# Editing a minibinder against a bacterial ABC-type quaternary amine transporter

Target sequence: MSEIVCNHVKKAYGETIVLHDVSFTIQPYERISIIGGSGSGKTTLLKLLNALILPDEGSIQIDGIDISTMDANLLRQSIGYVIQSIGLFPHMTIYDNITYVLRLKKWDAIRMQQRVEELLHIVDLDATLLTRYPDELSGGQKQRVGIARALAADPKVVLMDEAFGAVDEITRHTLQEELLRIHAVDPFTLVFVTHDIKEALYLGERVMVMKDGCVEQFDTAQHIRQHPKTAFVKQLLSYL

Starting binder sequence: MKRKLTEEDFYYMFMILLIEIGVSREDAEEAVEEAIEDWDEYGGGYELGMTLEELKEEYEEYKEFDEKRNRRR

This is the structural model for those sequences.
Amino acid sequence: MSEIVCNHVKKAYGETIVLHDVSFTIQPYERISIIGGSGSGKTTLLKLLNALILPDEGSIQIDGIDISTMDANLLRQSIGYVIQSIGLFPHMTIYDNITYVLRLKKWDAIRMQQRVEELLHIVDLDATLLTRYPDELSGGQKQRVGIARALAADPKVVLMDEAFGAVDEITRHTLQEELLRIHAVDPFTLVFVTHDIKEALYLGERVMVMKDGCVEQFDTAQHIRQHPKTAFVKQLLSYL
Amino acid sequence: MKRKLTEEDFYYMFMILLIEIGVSREDAEEAVEEAIEDWDEYGGGYELGMTLEELKEEYEEYKEFDEKRNRRR
Repeated sequence: MSEIVCNHVKKAYGETIVLHDVSFTIQPYERISIIGGSGSGKTTLLKLLNALILPDEGSIQIDGIDISTMDANLLRQSIGYVIQSIGLFPHMTIYDNITYVLRLKKWDAIRMQQRVEELLHIVDLDATLLTRYPDELSGGQKQRVGIARALAADPKVVLMDEAFGAVDEITRHTLQEELLRIHAVDPFTLVFVTHDIKEALYLGERVMVMKDGCVEQFDTAQHIRQHPKTAFVKQLLSYL
Repeated sequence: MKRKLTEEDFYYMFMILLIEIGVSREDAEEAVEEAIEDWDEYGGGYELGMTLEELKEEYEEYKEFDEKRNRRR
């Protein structure tokens, strides 16, 4: 139910073309990873999918509906969005951080409490943390809260931009395993942007390799390993 | 990269985050202003991966898009 279709999407900032002509389809409940270097266009693409910017040409559809025709605020409330560079609301408790979108949707207190209990179980967090503030949590705990917040409204689409980039290797591996487990139990369409080829191949059923605003290859992880289409894709694989 | 948040950093960071999760820019402004009024000190240790200039650029991009979208209504 959460099919994403990009049709000939172009994005430019002044004279600089960041996305040249990007077309693809992501199936409902599919996990895809997007990998590319600085300037590849991967973050711009994610912002387009969350309706934070407009394409200059082309269209983006979710479940057959062009997102440019939708109320952008309501669309974003329905999408789970995790960005590592900007974290939790520092002045709010963990409970208030997790429930922010639910309060926008005017959920009553009983419904919110029940959802939070489910979310704590899903992300393996202790309920004693709910009354704390973000600066009282470890990096791994903050990441789990960010995931819980993104999942709170039961989104059909989840977008993650370098979501595990600021945690140590052991914590990252644990969170990656948890994300796969969460997705398997209650599937959603996942788009995960990363710079790490191992992470991309581990998390994505398909991996989209981007370079210079173009899709170099978009295939299953197995096919990318066996049949890299370009020298750039081969280079990324050499870091395995 | 850790750096101590200024009030200006907090303003842009909070505006960006609220917009990204689906709060209207107008409602986000009100929420940020209320939070800043109660701001005495956000102690050390808060990590922010962006410079103030980067925060301002990102916010202005979202604001420009929001203004264009509203003109089409």

All structures and outcomes here were computed from models of the binding interface, not measured.

## Design 1

The binder edits E41K and G44L left predicted affinity about the same. Neither position, in helix 2 and the following loop, touched the target steadily before or after, which probably explained the indifference. The starting binder remained the incumbent, the best design so far.

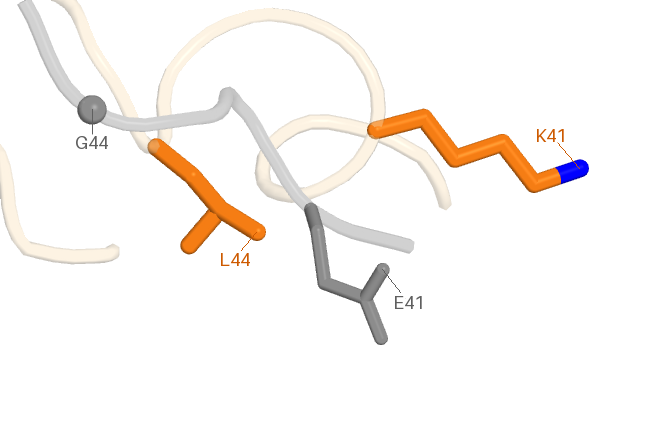
G44L and E41K, with old side chains gray and new ones orange; target residues, blue elsewhere, are too distant to appear. Throughout, dashed lines are the polar contacts of just the one model drawn; some don't hold up in repeat predictions, and the text doesn't count them.

## Design 2

Together, F10S, L18W, G22Q and Y42F were expected to reduce affinity sharply. In binder helix 1, S10 lost target P90, and W18 gave up leucine's packing against target F89 and Y100. The binder shifted, and although its Q22 hydrogen-bonded to target N50 and F42 reached target Y133, these gains apparently could not replace the lost hydrophobic contacts.

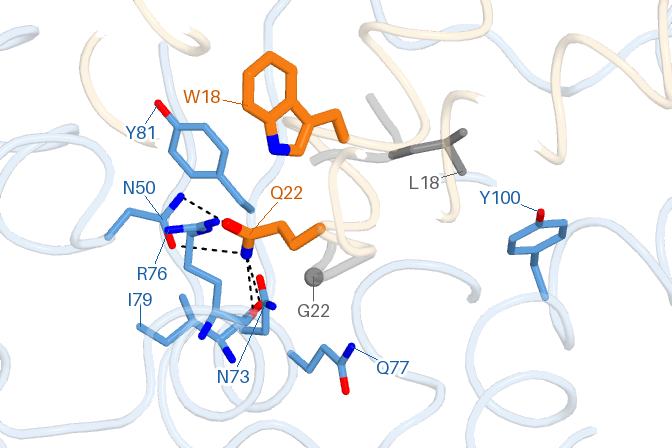
G22Q and L18W with target N50, R76, Y81 and Y100.

## Design 3

Predicted affinity fell with I16M, I21S, Y62L and F65L. Binder I21 had nestled against target F89, Y100 and V101, a nonpolar patch that the small, polar serine only grazed. Binder M16 lost target I86, and both leucines in helix 3 covered less surface than the rings they replaced. Any of these losses could have contributed.

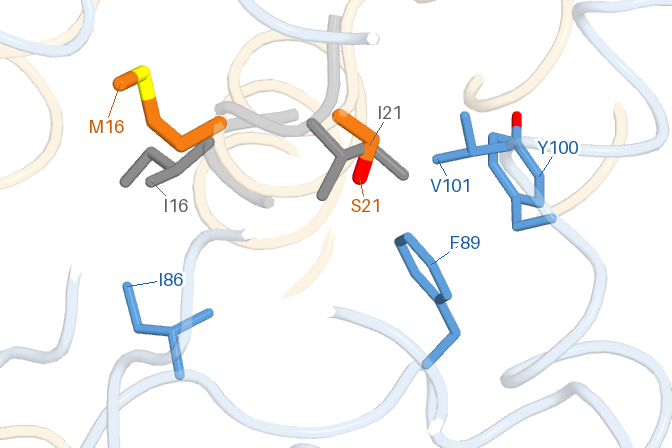
I21S and I16M with target I86, F89, Y100 and V101.

## Design 4

The pair E20I and F65Y was expected to enhance affinity. In helix 1, binder I20 kept the backbone hydrogen bond to target N50 and extended its packing from target L52 and Y81 to I83. Binder Y65 held target I53 and L54 but lost A51 and L52. Isoleucine plausibly suited its hydrophobic surroundings better than charged glutamate, though neither edit was tested alone. This design became the incumbent.

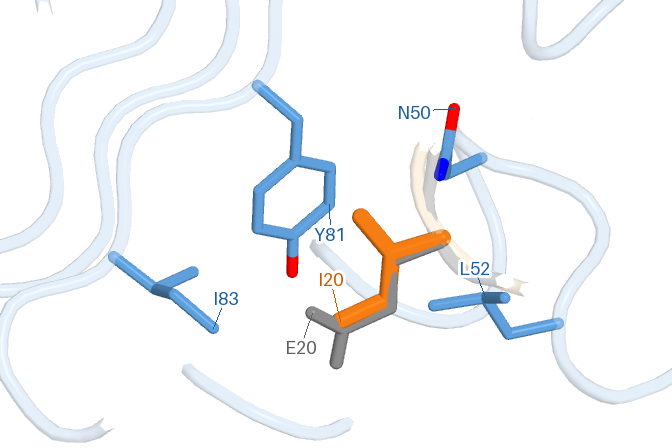
E20I with target N50, L52, Y81 and I83.

## Design 5

Combining L17Y, A35L, E61L and Y62V lowered modelled affinity. Binder Y17 added a hydrogen bond to target R149, and L35 reached target P90. In helix 3, however, L61 could form neither glutamate's salt bridge to target K47 nor its hydrogen bond to target Y13, while V62 scarcely reached target L52. These losses may have outweighed the gains.

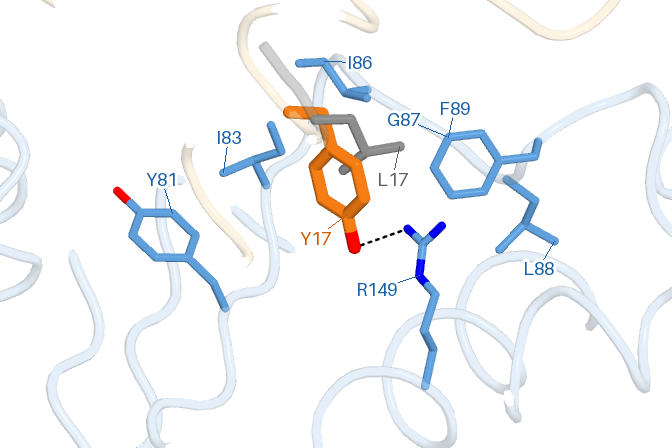
L17Y with target I83, I86, F89 and R149.

## Design 6

A large drop in affinity was predicted for L18I and E58L. Binder L18 had rested against target F89 and Y100, whereas E58 had only brushed target K47 in the incumbent. The edited binder could not be placed reliably, so no new contacts could explain the result.

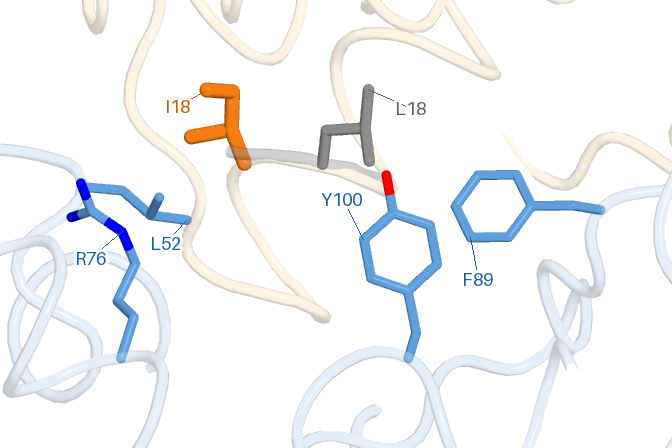
L18I with target L52, R76, F89 and Y100.

## Design 7

Pairing L18I with I21Y was also expected to reduce affinity greatly. Binder Y21 kept its hydrophobic partners and hydrogen-bonded to the backbone of target N97, but the binder moved and I18 lost target F89 and Y100. Branching closer to the backbone at position 18, or extra bulk at 21, may have unseated helix 1.

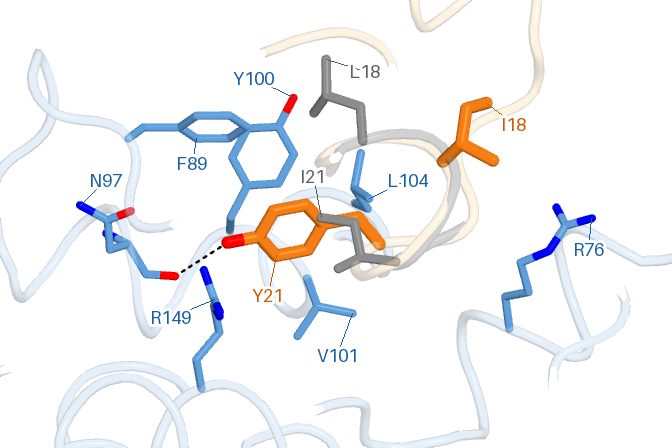
I21Y and L18I with target F89, N97, Y100 and V101.

## Design 8

A35V, Y46M, K56R and R69W made little difference to computed affinity. Binder M46 lost a hydrogen bond to the backbone of target L88, and W69 lost those to target I67, S68 and M70. Both still packed against the target, suggesting that these bonds were dispensable or offset. Binder V35 kept target H91, and R56 made no steady contact.

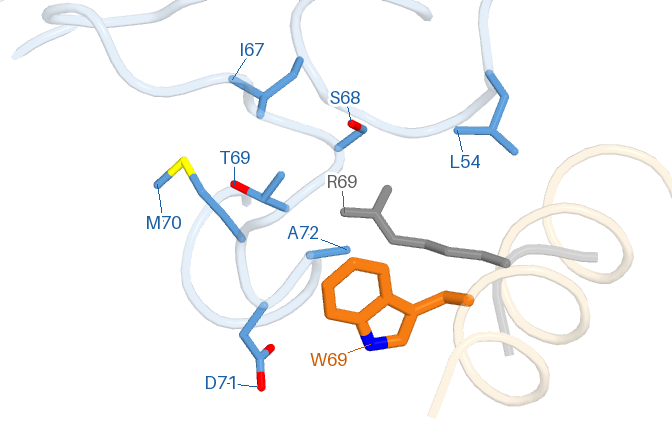
R69W with target I67, S68, T69 and M70.

## Design 9

With F14I and E61S, predicted affinity fell steeply. Binder F14 had covered target F89, P90 and H91, while E61 had bonded to target Y13 and K47. Disturbing both patches may have been too costly, but the model gave no trustworthy placement from which to judge.

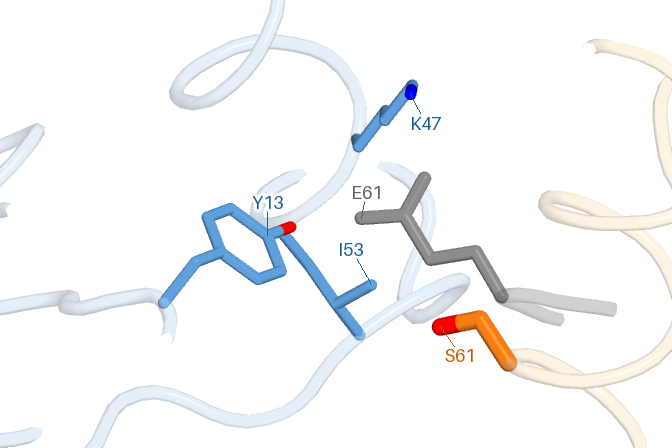
E61S with target Y13, K47 and I53.

## Design 10

The edits F14N, E41K, G45Y and Y46Q were expected to enhance affinity. Binder N14 only skimmed target F89, P90 and H91, where phenylalanine had packed, and loop residue Q46 lost tyrosine's hydrogen bond to target L88. Binder K41 and Y45 made no steady target contact. The contacts therefore did not explain the gain. All four edits joined E20I and F65Y in the new incumbent.

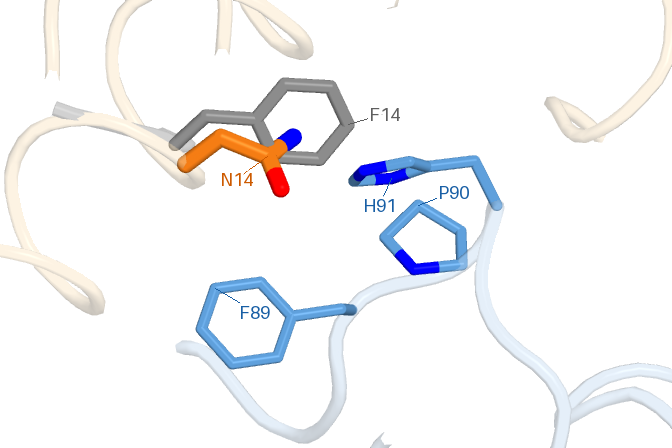
F14N with target F89, P90 and H91.

## Design 11

Modelled affinity held steady with N14M, Y62F, Y65E and R69W. Binder M14 restored packing on target F89 and H91, and F62 kept a ring against target L52. Binder E65 exchanged some hydrophobic contact for a salt bridge to target K11, while W69 traded hydrogen bonds for broader packing. These exchanges may have balanced out.

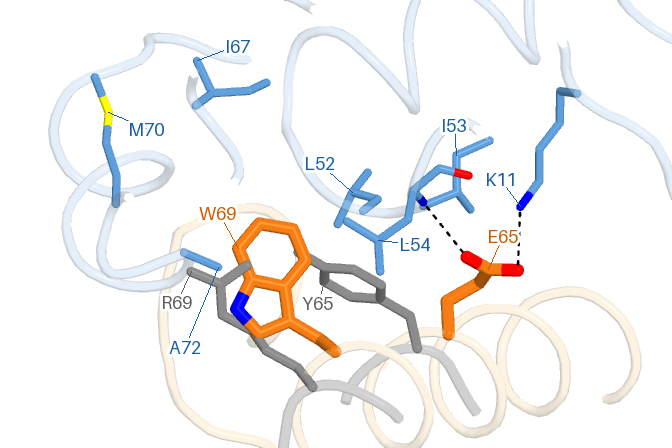
R69W and Y65E with target K11, I53, L54 and A72.

## Design 12

I21L and N70K were expected to preserve affinity. Binder L21 retained target F89, Y100 and V101 and added R149, although neighbouring I20 lost its hydrogen bond to target N50. Binder position 70 stayed out of steady contact. The patch seemed to accept either of two equally sized aliphatic side chains.

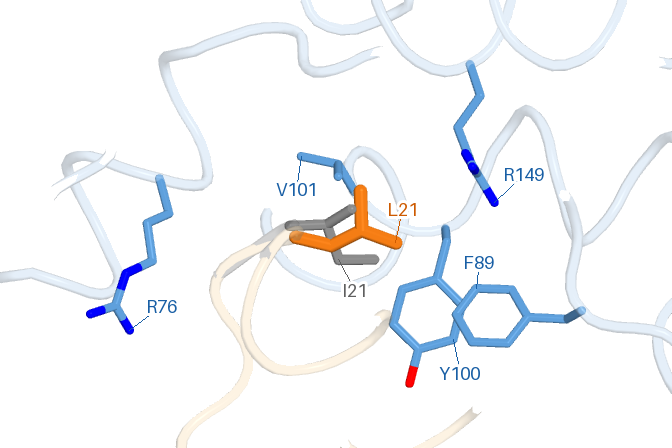
I21L with target F89, Y100, V101 and R149.

## Design 13

No appreciable change in affinity was predicted for A35S and Y65I. Binder S35 still touched target H91. Binder I65 released target A51 and L52 but kept I53 and L54, suggesting that this surface did not require an aromatic partner.

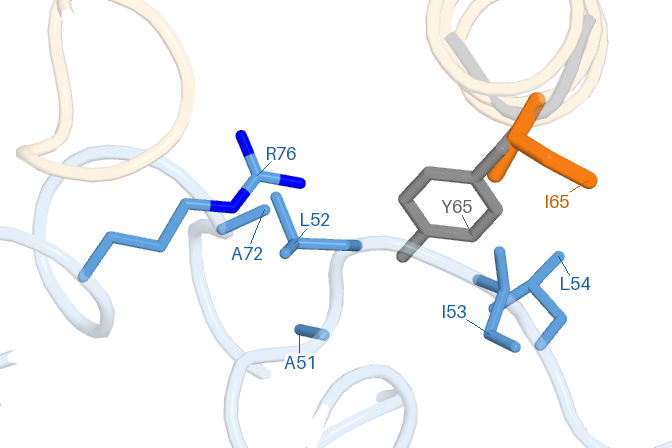
Y65I with target A51, L52, I53 and L54.

## Design 14

N14F, I20E, I21V and R69W together were expected to reduce affinity. Binder E20 lost target I83, and the shorter V21 lost target F89 and V101. Binder F14 and W69 both gained packing. Since R69W had been tolerated twice, thinner contact at positions 20 and 21 was a plausible cause, though undoing F14N may also have mattered.

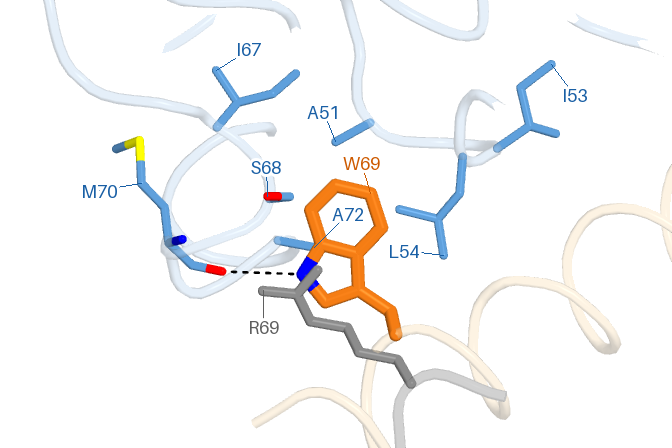
R69W with target A51, L54, S68 and A72.

## Design 15

Computed affinity barely moved with L48V and Y65W. In the binder loop, the shorter V48 lost target I86, while W65 in helix 3 lay against target K11, I53 and L54. The larger ring fitted, but the pair offered no evident advantage.

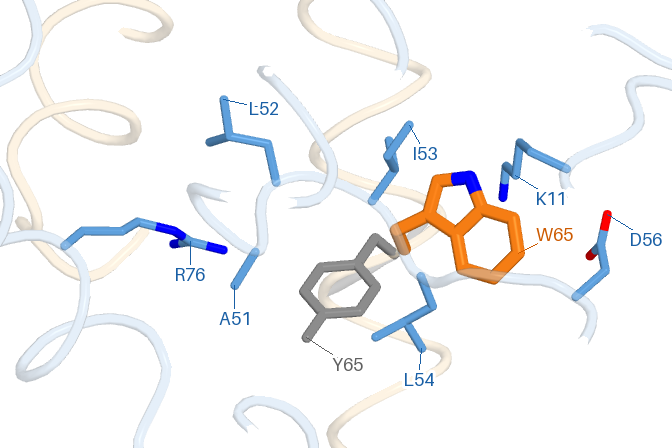
Y65W with target K11, I53 and L54.

## Design 16

M13Y with Y65W was likewise expected to leave affinity unchanged. Binder Y13 kept methionine's packing on target I86 and P90 and added hydrogen bonds to the backbone of target G87 and L88, while binder W65 reached target A72. Losses elsewhere, including the salt bridge from binder E61 to target K47, may have cancelled these gains.

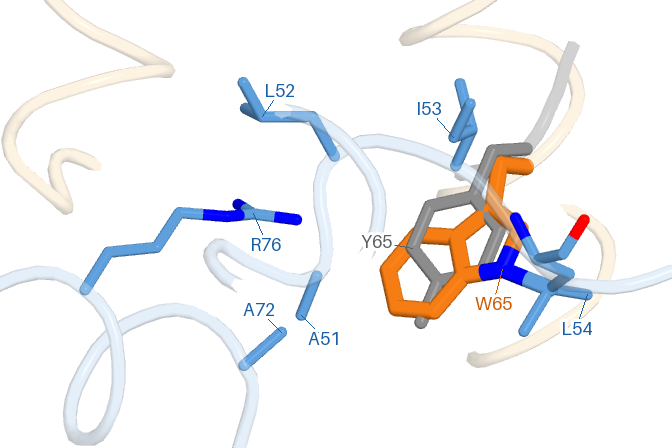
Y65W with target A51, I53, L54 and A72.

## Design 17

F10Y, L48Y, Y62I and R69L reduced predicted affinity. Binder Y10 lost target H91, I62 hardly met target L52, and L69 could not make arginine's hydrogen bonds to the target backbone. Binder Y48 gained target S85, but M13 lost target I86 and P90, so the damage may have been spread over several sites.

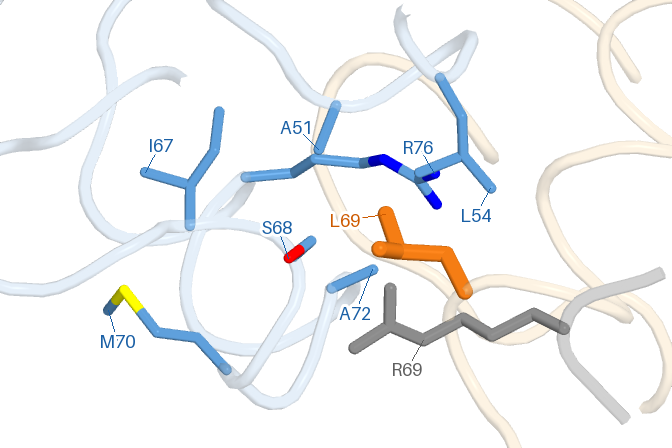
R69L with target L54, S68, M70 and A72.

## The best design

Design 10 was the best overall, with higher predicted affinity than the start and a confidently modelled interface. It carried F14N, E20I, E41K, G45Y, Y46Q and F65Y.

Final binder sequence: MKRKLTEEDFYYMNMILLIIIGVSREDAEEAVEEAIEDWDKYGGYQELGMTLEELKEEYEEYKEYDEKRNRRR

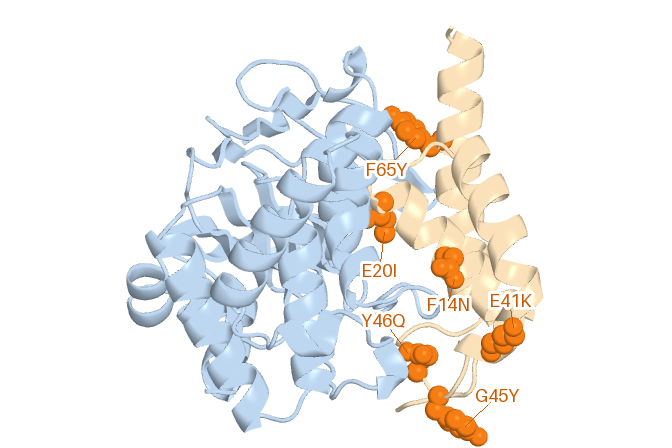
The final complex, with the target pale blue, the binder pale orange and side chains that differ from the start as orange spheres.

## What this target wants from a binder

The predictions favored a hydrophobic face on binder helix 1: L17 against target I86 and F89, L18 against target F89 and Y100, I20 against target L52, Y81 and I83, and isoleucine or leucine at 21 against target F89, Y100 and V101. Binder F10 extended this face to target P90 and H91. On helix 3, they favored glutamate at 61 beside target Y13 and K47, and an aromatic ring at 62 over target L52. Binder positions 35, 65 and 69 accepted more varied chemistry, and extra hydrogen bonds did not guarantee improvement.

Because edits always came in groups, the warnings remain inferences. The predictions argued against replacing binder L18 or E61, putting serine, valine or tyrosine at 21, or exchanging the ring at 62 for an aliphatic side chain.